Side-chain changes in an antibody against an ester cyclase

The target is an ester cyclase, and the site on it combines helical surface with nearby loops and strands. The binder is an antibody Fv, made of a heavy-chain and a light-chain variable domain. Nothing here is measured: structures and binding effects alike are computational predictions.

Target sequence: MSTDENKLLVRDFVGRVINDRDLDAAHTYVAEDVVEQVPFPGQGPGLSGLKDVLRGLFVAFPDMHWTIDEQMAEADKVLTRFTWTGTHDGEFFGVPASGRTVSVWGMVIDRIEHGRIKDTRILMDALGLMRQVGA

Starting antibody: VH: QVQLVQSGAEVKKPGASVKVSCKAFGYKFKEYYIHWVRQAPGQGLEWVGWIIPLSGDTNYAQKFQGRVTMTRDTSISTAYMELSRLRSDDTAVYYCARSEDPRYRFDIWGQGTMVTVSS VL: DIQMTQSPSSVSASVGDRVTIACRASESIYNRLNWYQQRPGKAPQLLIYAASNLESGVPSRFSGSGSGTDFTLTINSLQPEDFATYYCQQHFRLPLTFGGGTKLEIK

Folding the sequences together gives this model.
């Protein structure tokens, strides 16, 4: 796939799986054995681990939305800089729902192999997120 | 200029099928979802489903599951919607519309295709 | 499915009037609501997205407000071209659903 097609693959993953909250579609964009280099606390391996993290986020922030601010791609890798927003309406790492809105900046690098995300690493402002929910 | 151009009006008998085309101009076809929305005469708007032109993946409203098939041909920037086992309450104008992101705002619509199912 | 209820179903008004159209969702959709205008015989056109953002090229006399379950489209100083049918649409959950529409007619 071209670098332009790799960017579109990642954009469609964000749109469908995250923003439309369609975890059943995740296998279309993500390899079963995907490697998360920077896992969330308690994240299990592979695609099932990724889906568990997203499911928890959807419970805590039912309106979670990722805005892609920019993308860069080289060879088999795509960098995506994003801002995600949401309303804290569910339990999040032991913090009961606060009703507060959050806005968090982050970046992810995805490596594409055979038309799917095979390797990923994410950095986001987790401290800022916990402060915004009142933790 | 960005536009979606649909095929012409169709008259069908109950039990038949119809296939409506939607050709994209002025933008990169693979970069946008294509939705189909229908409107019975004098009635409101009803979402039928979407297709992702890059992958060909689809999602249909449950009401149409098993009767609708959405496809595309990226070489000619064209999306298709086929509706089978037509009945009189399928009489409607069928629109295609695009959306660029998961918010599903439909910024560009086709002109509509009237499908009439004679009773 | 998320039901979208619009009121009123029709309203008569004069050029220069201010009109308010309501849309209610059967459950919270946060700000995931769009408004469309449909002139007779034409395809719908997007006016407002994410409850309150004006689409490029839409006159500033249109505004949207609300969040959660209750939303409002306001048209200040009606113009002749504003006599049309207006639809709200949620995109929080599939299937995407529309309100029943509000027909704005000349008095």
């Amino acid at each position: 796939m071209s670098t332009d097609e790799n960017k579109l693959l990642v954009r469609d993953f964000v749109g469908r799986v995250i923003n439309d909250r369609d975890l059943d579609a995740a296998h279309t964009y993500v390899a079963e054995d995907v490697v998360e280099q920077v896992p969330f606390p308690g994240q299990g391996p592979g695609l099932s681990g990724l889906k568990d993290v997203l499911r928890g986020l959807f419970v805590a922030f039912p309106d979670m939305h990722w805005t892609i601010d920019e993308q860069m791609a080289e060879a088999d890798k795509v960098l995506t800089r994003f801002t995600w927003t949401g309303t804290h309406d569910g339990e999040f790492f032991g913090v009961p729902a606060s009703g507060r809105t959050v806005s968090v900046w982050g970046m992810v690098i995805d490596r594409i192999e055979h038309g799917r995300i095979k390797d990923t690493r994410i950095l986001m402002d987790a401290l800022g997120l916990m402060r915004q929910v009142g933790a | 200029q960005v536009q979606l151009v649909q095929s012409g009006a169709e008259v069908k008998k109950p039990g038949a099928s119809v296939k409506v085309s939607c050709k994209a101009f002025g933008y990169k076809f693979k970069e946008y979802y294509i939705h189909w929305v229908r409107q019975a005469p004098g009635q409101g708007l009803e979402w039928v489903g979407w297709i992702i032109p890059l992958s060909g993946d689809t999602n249909y409203a449950q009401k149409f599951q098993g009767r609708v098939t959405m496809t595309r041909d990226t070489s000619i920037s064209t999306a298709y919607m086929e509706l089978s086992r037509l009945r009189s309450d399928d009489t409607a104008v069928y629109y295609c519309a695009r959306s660029e992101d998961p918010r599903y705002r439909f910024d560009i619509w086709g002109q509509g295709t009237m499908v009439t199912v004679s009773s | 499915d998320i039901q979208m209820t619009q009121s009123p179903s029709s309203v008569s008004a004069s050029v220069g009037d201010r009109v308010t159209i309501a849309c209610r969702a059967s459950e919270s959709i946060y700000n995931r609501l769009n408004w469309y205008q449909q002139r007779p015989g034409k395809a719908p056109q997007l006016l407002i997205y994410a409850a309150s953002n004006l689409e490029s090229g839409v006159p500033s006399r249109f505004s949207g407000s609300g969040s959660g379950t209750d939303f409002t489209l306001t048209i200040n100083s009606l113009q002749p071209e504003d006599f049309a049918t207006y639809y709200c649409q949620q995109h929080f959950r599939l299937p995407l659903t529309f309100g029943g529409g509000t027909k704005l007619e000349i008095k």

Residues are numbered sequentially along each chain, without an antibody numbering scheme. In the starting model, the heavy chain meets the target's helical residues Glu5, Leu8, Gly15, Arg16, Asn19 and Asp20, along with His65 on a strand. The light chain covers the target's loop residues Arg21, Pro62, Asp63 and Asp89, and Thr87 on a strand. These contacts come from the antibody's binding loops, or CDRs. Each mutant is made from, and compared with, the best design so far, called the working design.

The first mutant has leucine in place of heavy-chain Arg103, in CDR-H3, and computed binding goes up. The arginine lies against target His65, whereas the leucine rests on target Asp20. Its neighbours rearrange: heavy-chain Asp101 gains hydrogen bonds to target Asn19 and His65, while heavy-chain Pro102 leaves His65 and heavy-chain Tyr104 leaves Asp20. The benefit may therefore come from how the whole loop settles. The leucine is carried forward.

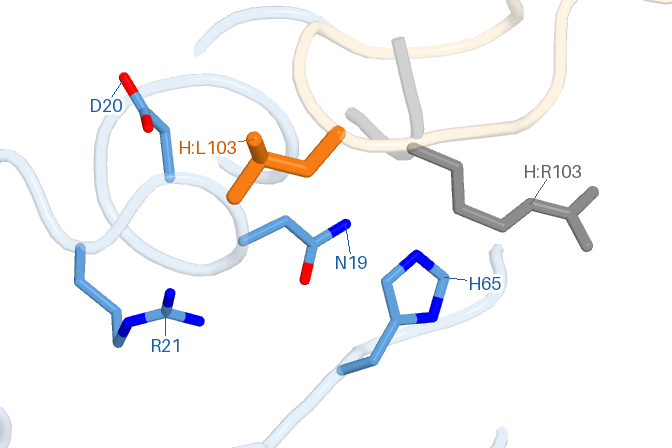
Leucine in place of heavy-chain Arg103, with the old side chain in gray, the new in orange, and target Asn19, Asp20, Arg21 and His65 in blue. In every panel, a dashed line is a polar contact in that particular model; the discussion ignores those that don't recur across predictions.

Methionine in place of light-chain Arg32, in CDR-L1, is predicted to be very damaging. The arginine donates a hydrogen bond to the backbone of target Asp63, which a methionine side chain cannot do. That loss is a plausible cause, but the mutant cannot be placed reliably on the target, so its contacts are unknown.

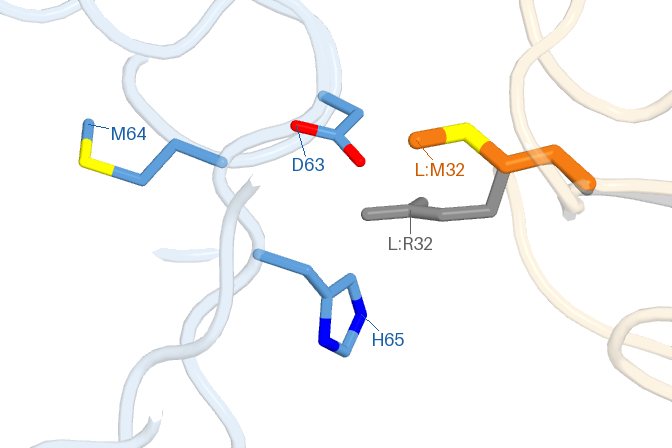
Methionine in place of light-chain Arg32, overlaid on the earlier design's pose near target Asp63, Met64 and His65.

With leucine in place of light-chain Phe92, in CDR-L3, predicted affinity increases. The phenylalanine touches target Arg21, Pro62 and Asp63. The smaller leucine packs only against Asp63, and the backbone hydrogen bond to Arg21 survives. The ring appears dispensable, though the contacts do not explain why less packing helps. This change joins the working design.

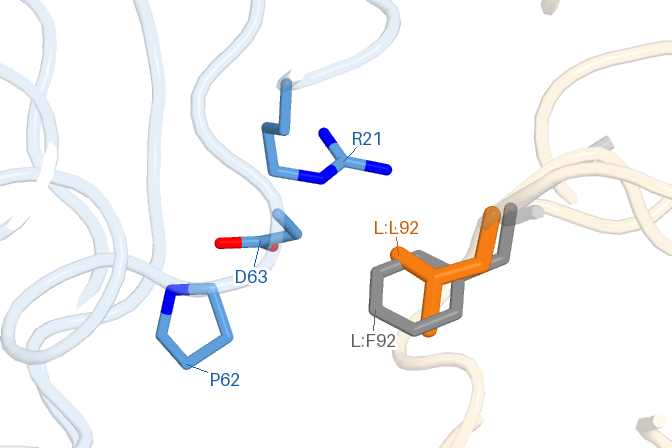
Leucine in place of light-chain Phe92, beside target Arg21, Pro62 and Asp63.

Asparagine in place of heavy-chain Tyr33, in CDR-H1, comes out far behind in the prediction. The tyrosine only grazes target Asp12, Gly15 and Arg16, yet the mutant has no dependable binding pose. Such light contact does not account for the loss; perhaps the ring supports the surrounding antibody loops. Tyrosine stays.

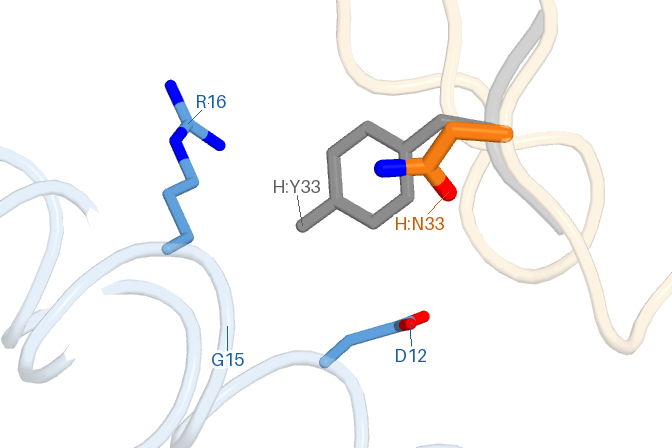
Asparagine in place of heavy-chain Tyr33, overlaid on the earlier design's pose near target Asp12, Gly15 and Arg16.

Putting arginine back in place of heavy-chain Leu103 sends computed binding sharply down. Where leucine simply rests on target Asp20, arginine forms a salt bridge with it and a hydrogen bond to the backbone of target Asn19. However, it also brings positive charge close to target Arg21, and light-chain Leu92 loses its backbone hydrogen bond to that residue. These costs may outweigh the new polar contacts, so a salt bridge is best judged together with its surroundings.

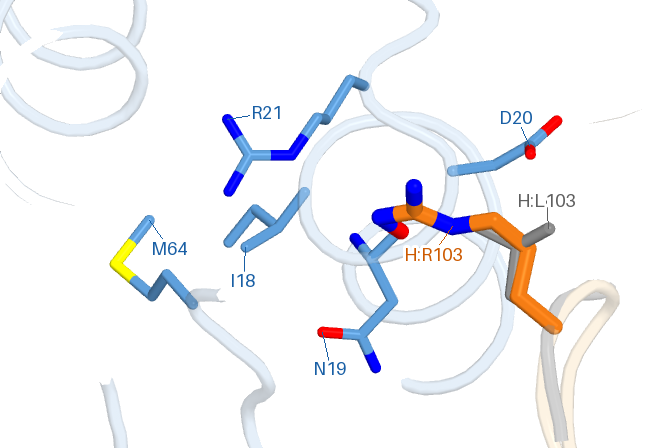
Arginine in place of heavy-chain Leu103, among target Ile18, Asn19, Asp20, Arg21 and Met64.

Phenylalanine in place of light-chain Leu94, in CDR-L3, is predicted to destabilize the complex. Either side chain sits against target Asp20, but in the mutant heavy-chain Pro102 loses its own contact there. Both antibody chains converge on this aspartate, and the larger ring may disturb their shared fit. The working design keeps leucine.

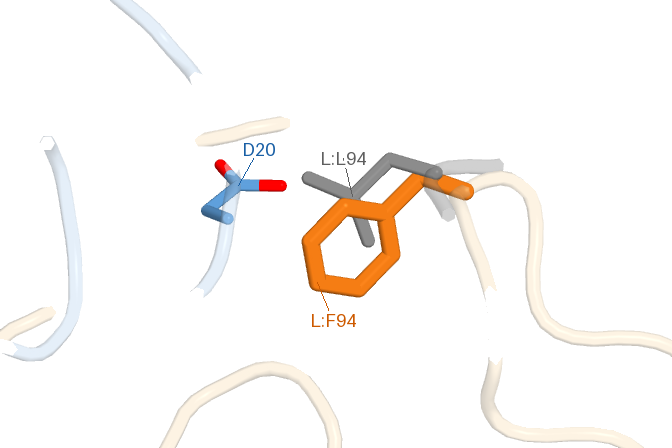
Phenylalanine in place of light-chain Leu94, next to target Asp20.

With serine in place of heavy-chain Leu103, predicted affinity decreases greatly. Serine gives up the packing against target Asp20 and only brushes target His65. Hydrogen bonds from heavy-chain Asp101 to His65 and from light-chain Leu92 to target Arg21 disappear, and light-chain Leu94 leaves Asp20, although heavy-chain Ile52 gains contact with target Asp12. Leucine's nonpolar bulk seems to help hold contacts on both chains in position.

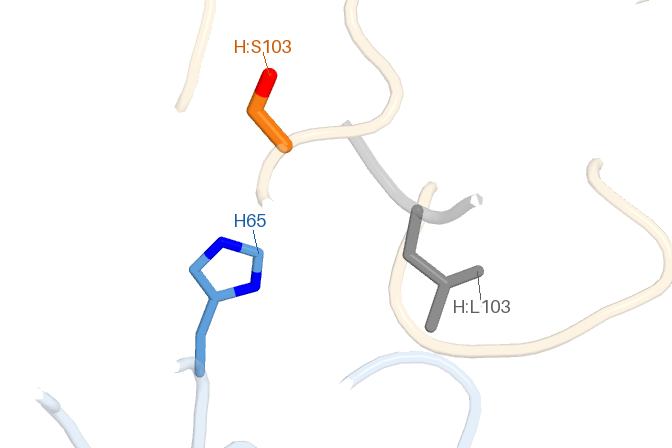
Serine in place of heavy-chain Leu103 near target His65, with the old binder overlaid on the new pose.

Phenylalanine in place of heavy-chain Leu54, in CDR-H2, is predicted to stabilize the complex greatly. Leucine reaches only target Leu8, while the ring spreads across target Met1, Glu5 and Leu8. Heavy-chain Lys30 loses its salt bridge with Glu5, but the broader packing probably more than repays it, since ion pairs at a protein surface compete with water and often contribute little. This mutant becomes the working design.

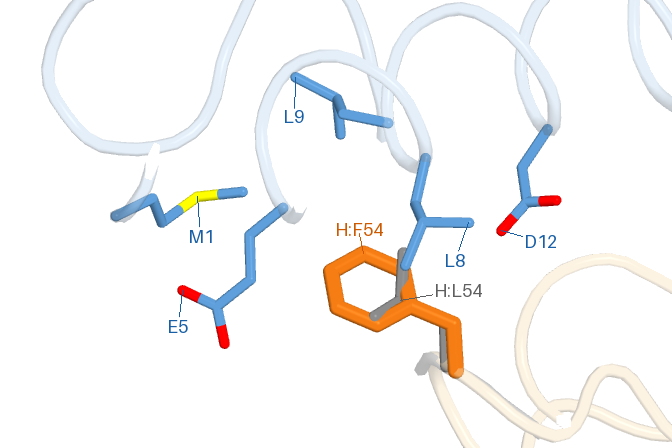
Phenylalanine in place of heavy-chain Leu54, with target Met1, Glu5, Leu8, Leu9 and Asp12.

Leucine in place of heavy-chain Asp57, also in CDR-H2, makes computed binding go down steeply. The aspartate forms a salt bridge with target Arg16, whereas leucine hardly reaches that arginine or target Tyr29. Heavy-chain Trp50 also loses its packing against Arg16. This suggests that the carboxylate both pairs with the arginine's charge and holds its flexible side chain against the tryptophan.

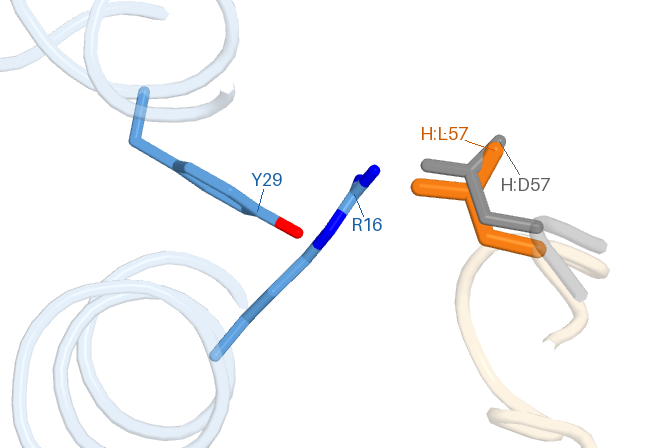
Leucine in place of heavy-chain Asp57, near target Arg16 and Tyr29.

A mutant with threonine in place of heavy-chain Leu103 comes out behind in the prediction. Like serine, threonine leaves target Asp20 and just skims target His65. Heavy-chain Tyr104 trades its packing on His65 for a hydrogen bond to Asp20, and heavy-chain Asp101 loses its hydrogen bonds to target Asn19 and His65. Again, a short polar side chain appears to let the loop settle less favorably.

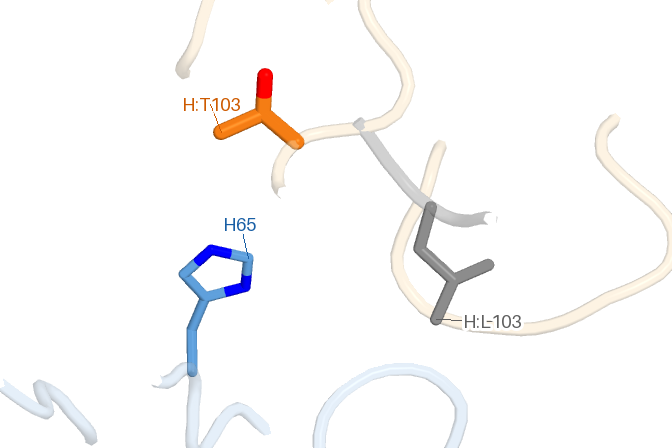
Threonine in place of heavy-chain Leu103 near target His65, with the old binder overlaid on the new pose.

Arginine in place of light-chain Tyr30, in CDR-L1, is predicted to be severely damaging. The tyrosine lies across target Pro62, Asp63, Thr87 and Asp89 and hydrogen-bonds to Asp89. Arginine might seem suited to these acidic neighbours, but no trustworthy pose emerges for the mutant. Complementary charge apparently cannot replace the fit of a flat ring with a polar tip.

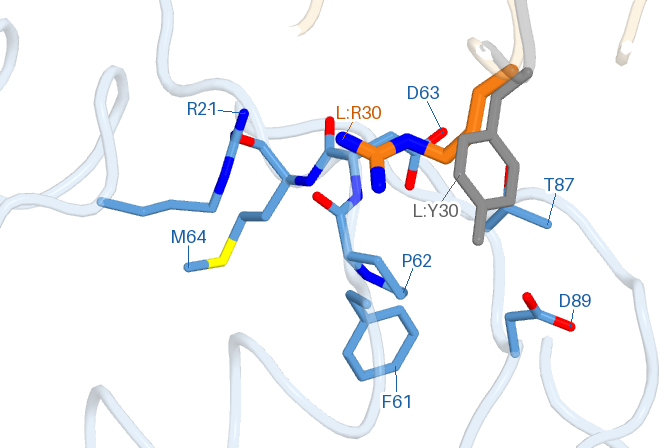
Arginine in place of light-chain Tyr30, overlaid on the earlier design's pose near target Pro62, Asp63, Thr87 and Asp89.

With histidine in place of heavy-chain Lys30, in CDR-H1, computed binding goes down. Histidine keeps the lysine's contact with target Leu8 and adds a backbone hydrogen bond to target Arg11. The contacts offer no clear reason for the decline, and lysine is retained.

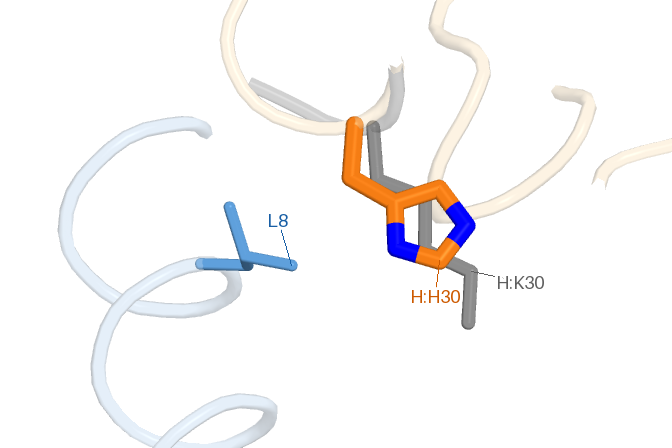
Histidine in place of heavy-chain Lys30, beside target Leu8.

Tyrosine in place of heavy-chain Asp57 decreases predicted affinity. The ring lies against target Arg16, but the salt bridge is gone, and heavy-chain Trp50 again loses contact with that arginine. Aromatic packing may offer partial compensation, which would fit a milder loss than with leucine, but neither neutral residue matches aspartate.

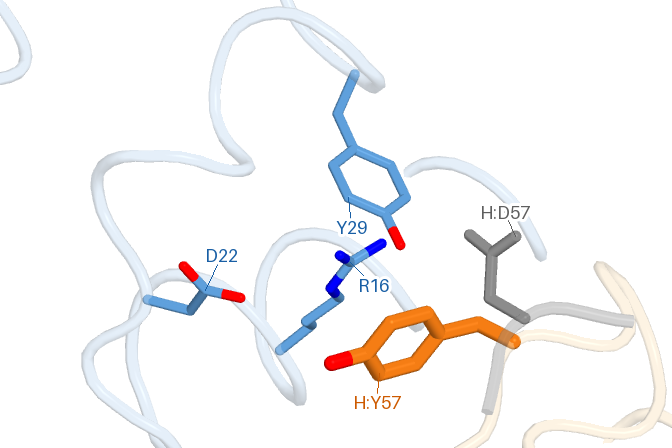
Tyrosine in place of heavy-chain Asp57, with target Arg16, Asp22 and Tyr29.

Tyrosine in place of light-chain Arg32 is predicted to destabilize the complex strongly. In the working design, the arginine now packs against target Asp63 and hydrogen-bonds to target Thr85 as well as to the Asp63 backbone. As with methionine, the mutant's placement is too uncertain to read contacts from. The position seems to need arginine's combination of reach and hydrogen-bond donors.

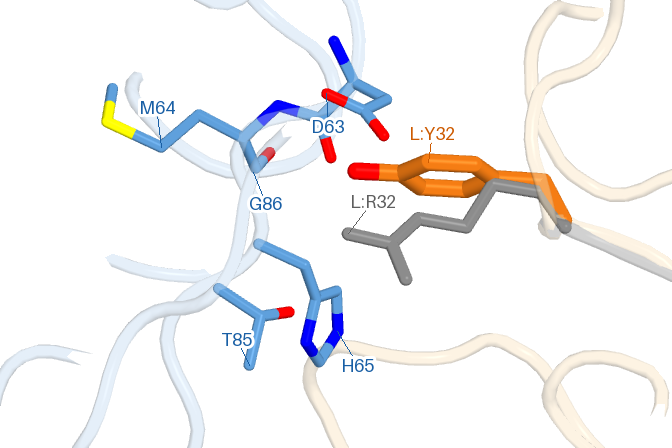
Tyrosine in place of light-chain Arg32, overlaid on the earlier design's pose near target Asp63, Met64, His65, Thr85 and Gly86.

Leucine in place of heavy-chain Asp101, in CDR-H3, comes out well behind in the prediction, by a large margin. Hydrogen bonds to target Asn19 and His65 give way to glancing contact with those residues and target Gly15. Heavy-chain Tyr104 also leaves His65, and light-chain Arg32 loses its bond to target Thr85, although heavy-chain Tyr33 gains one to target Asp12. The aspartate probably anchors a polar network that a hydrocarbon side chain cannot join.

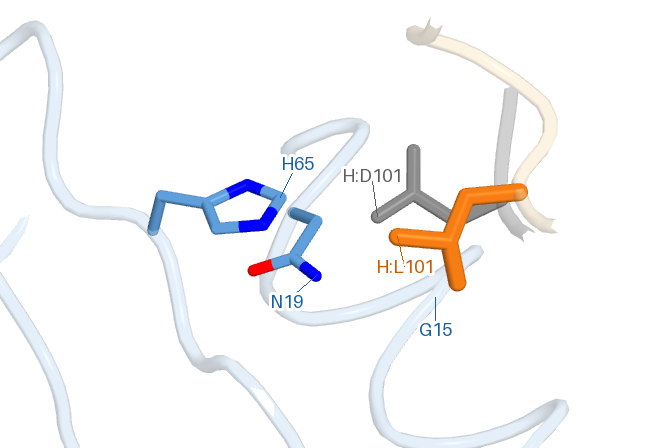
Leucine in place of heavy-chain Asp101, near target Gly15, Asn19 and His65.

With lysine in place of heavy-chain Leu103, predicted affinity decreases. Lysine preserves the packing against target Asp20 and adds a hydrogen bond to the backbone of target Asn19. Its charge, though, sits near target Arg21, and light-chain Leu92 loses its backbone hydrogen bond there. The same pattern appears when arginine replaces this leucine, which supports charge repulsion as a cause.

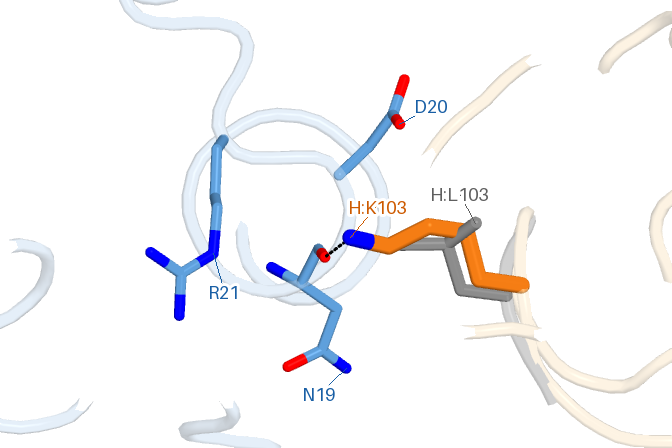
Lysine in place of heavy-chain Leu103, beside target Asn19, Asp20 and Arg21.

Aspartate in place of heavy-chain Trp50, in CDR-H2, is predicted to be damaging. Packing against target Arg16 is exchanged for a salt bridge. Heavy-chain Tyr33 gains a hydrogen bond to the Arg16 backbone, and heavy-chain Ile52 meets target Asp12 and Arg16. In CDR-H3, however, Asp101 loses its bond to target His65, and Pro102 comes away from target Gly15 and Asp20. The local gains seem too small to cover the loss of the ring and these other contacts.

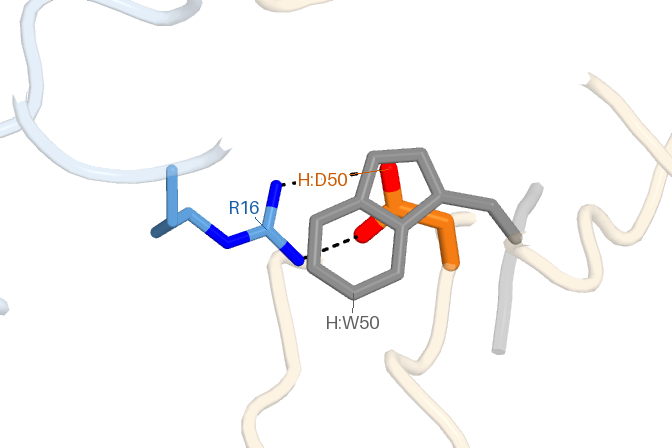
Aspartate in place of heavy-chain Trp50, next to target Arg16.

The best design overall carries leucine in place of heavy-chain Arg103, leucine in place of light-chain Phe92 and phenylalanine in place of heavy-chain Leu54. It comes out far ahead of the starting antibody in the prediction, and its interface is modelled with confidence.

Final antibody: VH: QVQLVQSGAEVKKPGASVKVSCKAFGYKFKEYYIHWVRQAPGQGLEWVGWIIPFSGDTNYAQKFQGRVTMTRDTSISTAYMELSRLRSDDTAVYYCARSEDPLYRFDIWGQGTMVTVSS VL: DIQMTQSPSSVSASVGDRVTIACRASESIYNRLNWYQQRPGKAPQLLIYAASNLESGVPSRFSGSGSGTDFTLTINSLQPEDFATYYCQQHLRLPLTFGGGTKLEIK

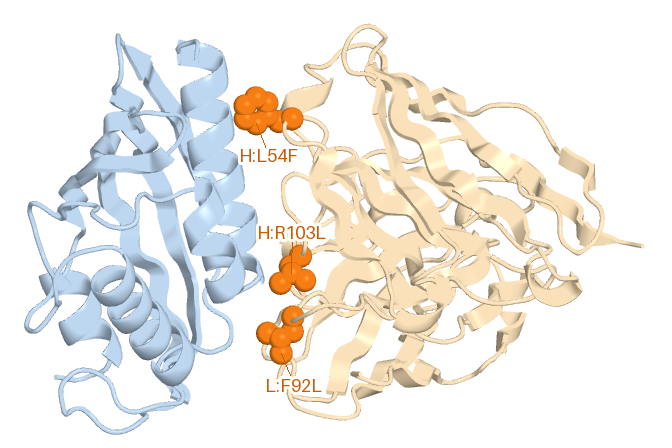
The whole final complex, with the target in pale blue, the antibody in pale orange and the side chains that differ from the start as orange spheres.

Along this target's helical surface, the predictions favor aromatic packing and a well-placed negative charge. Heavy-chain Phe54 covers target Met1, Glu5 and Leu8, with lysine preferred to histidine at heavy-chain position 30. Target Arg16 is best met by heavy-chain Asp57 for its charge and heavy-chain Trp50 for packing. In CDR-H3, the predictions favor Asp101 for hydrogen bonds to target Asn19 and His65, and a nonpolar leucine at position 103 against target Asp20, which heavy-chain Pro102 and light-chain Leu94 also touch.

Around target Asp63, they favor light-chain Tyr30 for its ring and its bond to target Asp89, and light-chain Arg32 as a long hydrogen-bond donor. Leucine is preferred to phenylalanine at light-chain positions 92 and 94. The changes to avoid, as modelled, are positive or small polar side chains at heavy-chain position 103, neutral replacements for heavy-chain Asp57 or Asp101, and giving up light-chain Tyr30, light-chain Arg32 or heavy-chain Tyr33, however little the last appears to touch the target.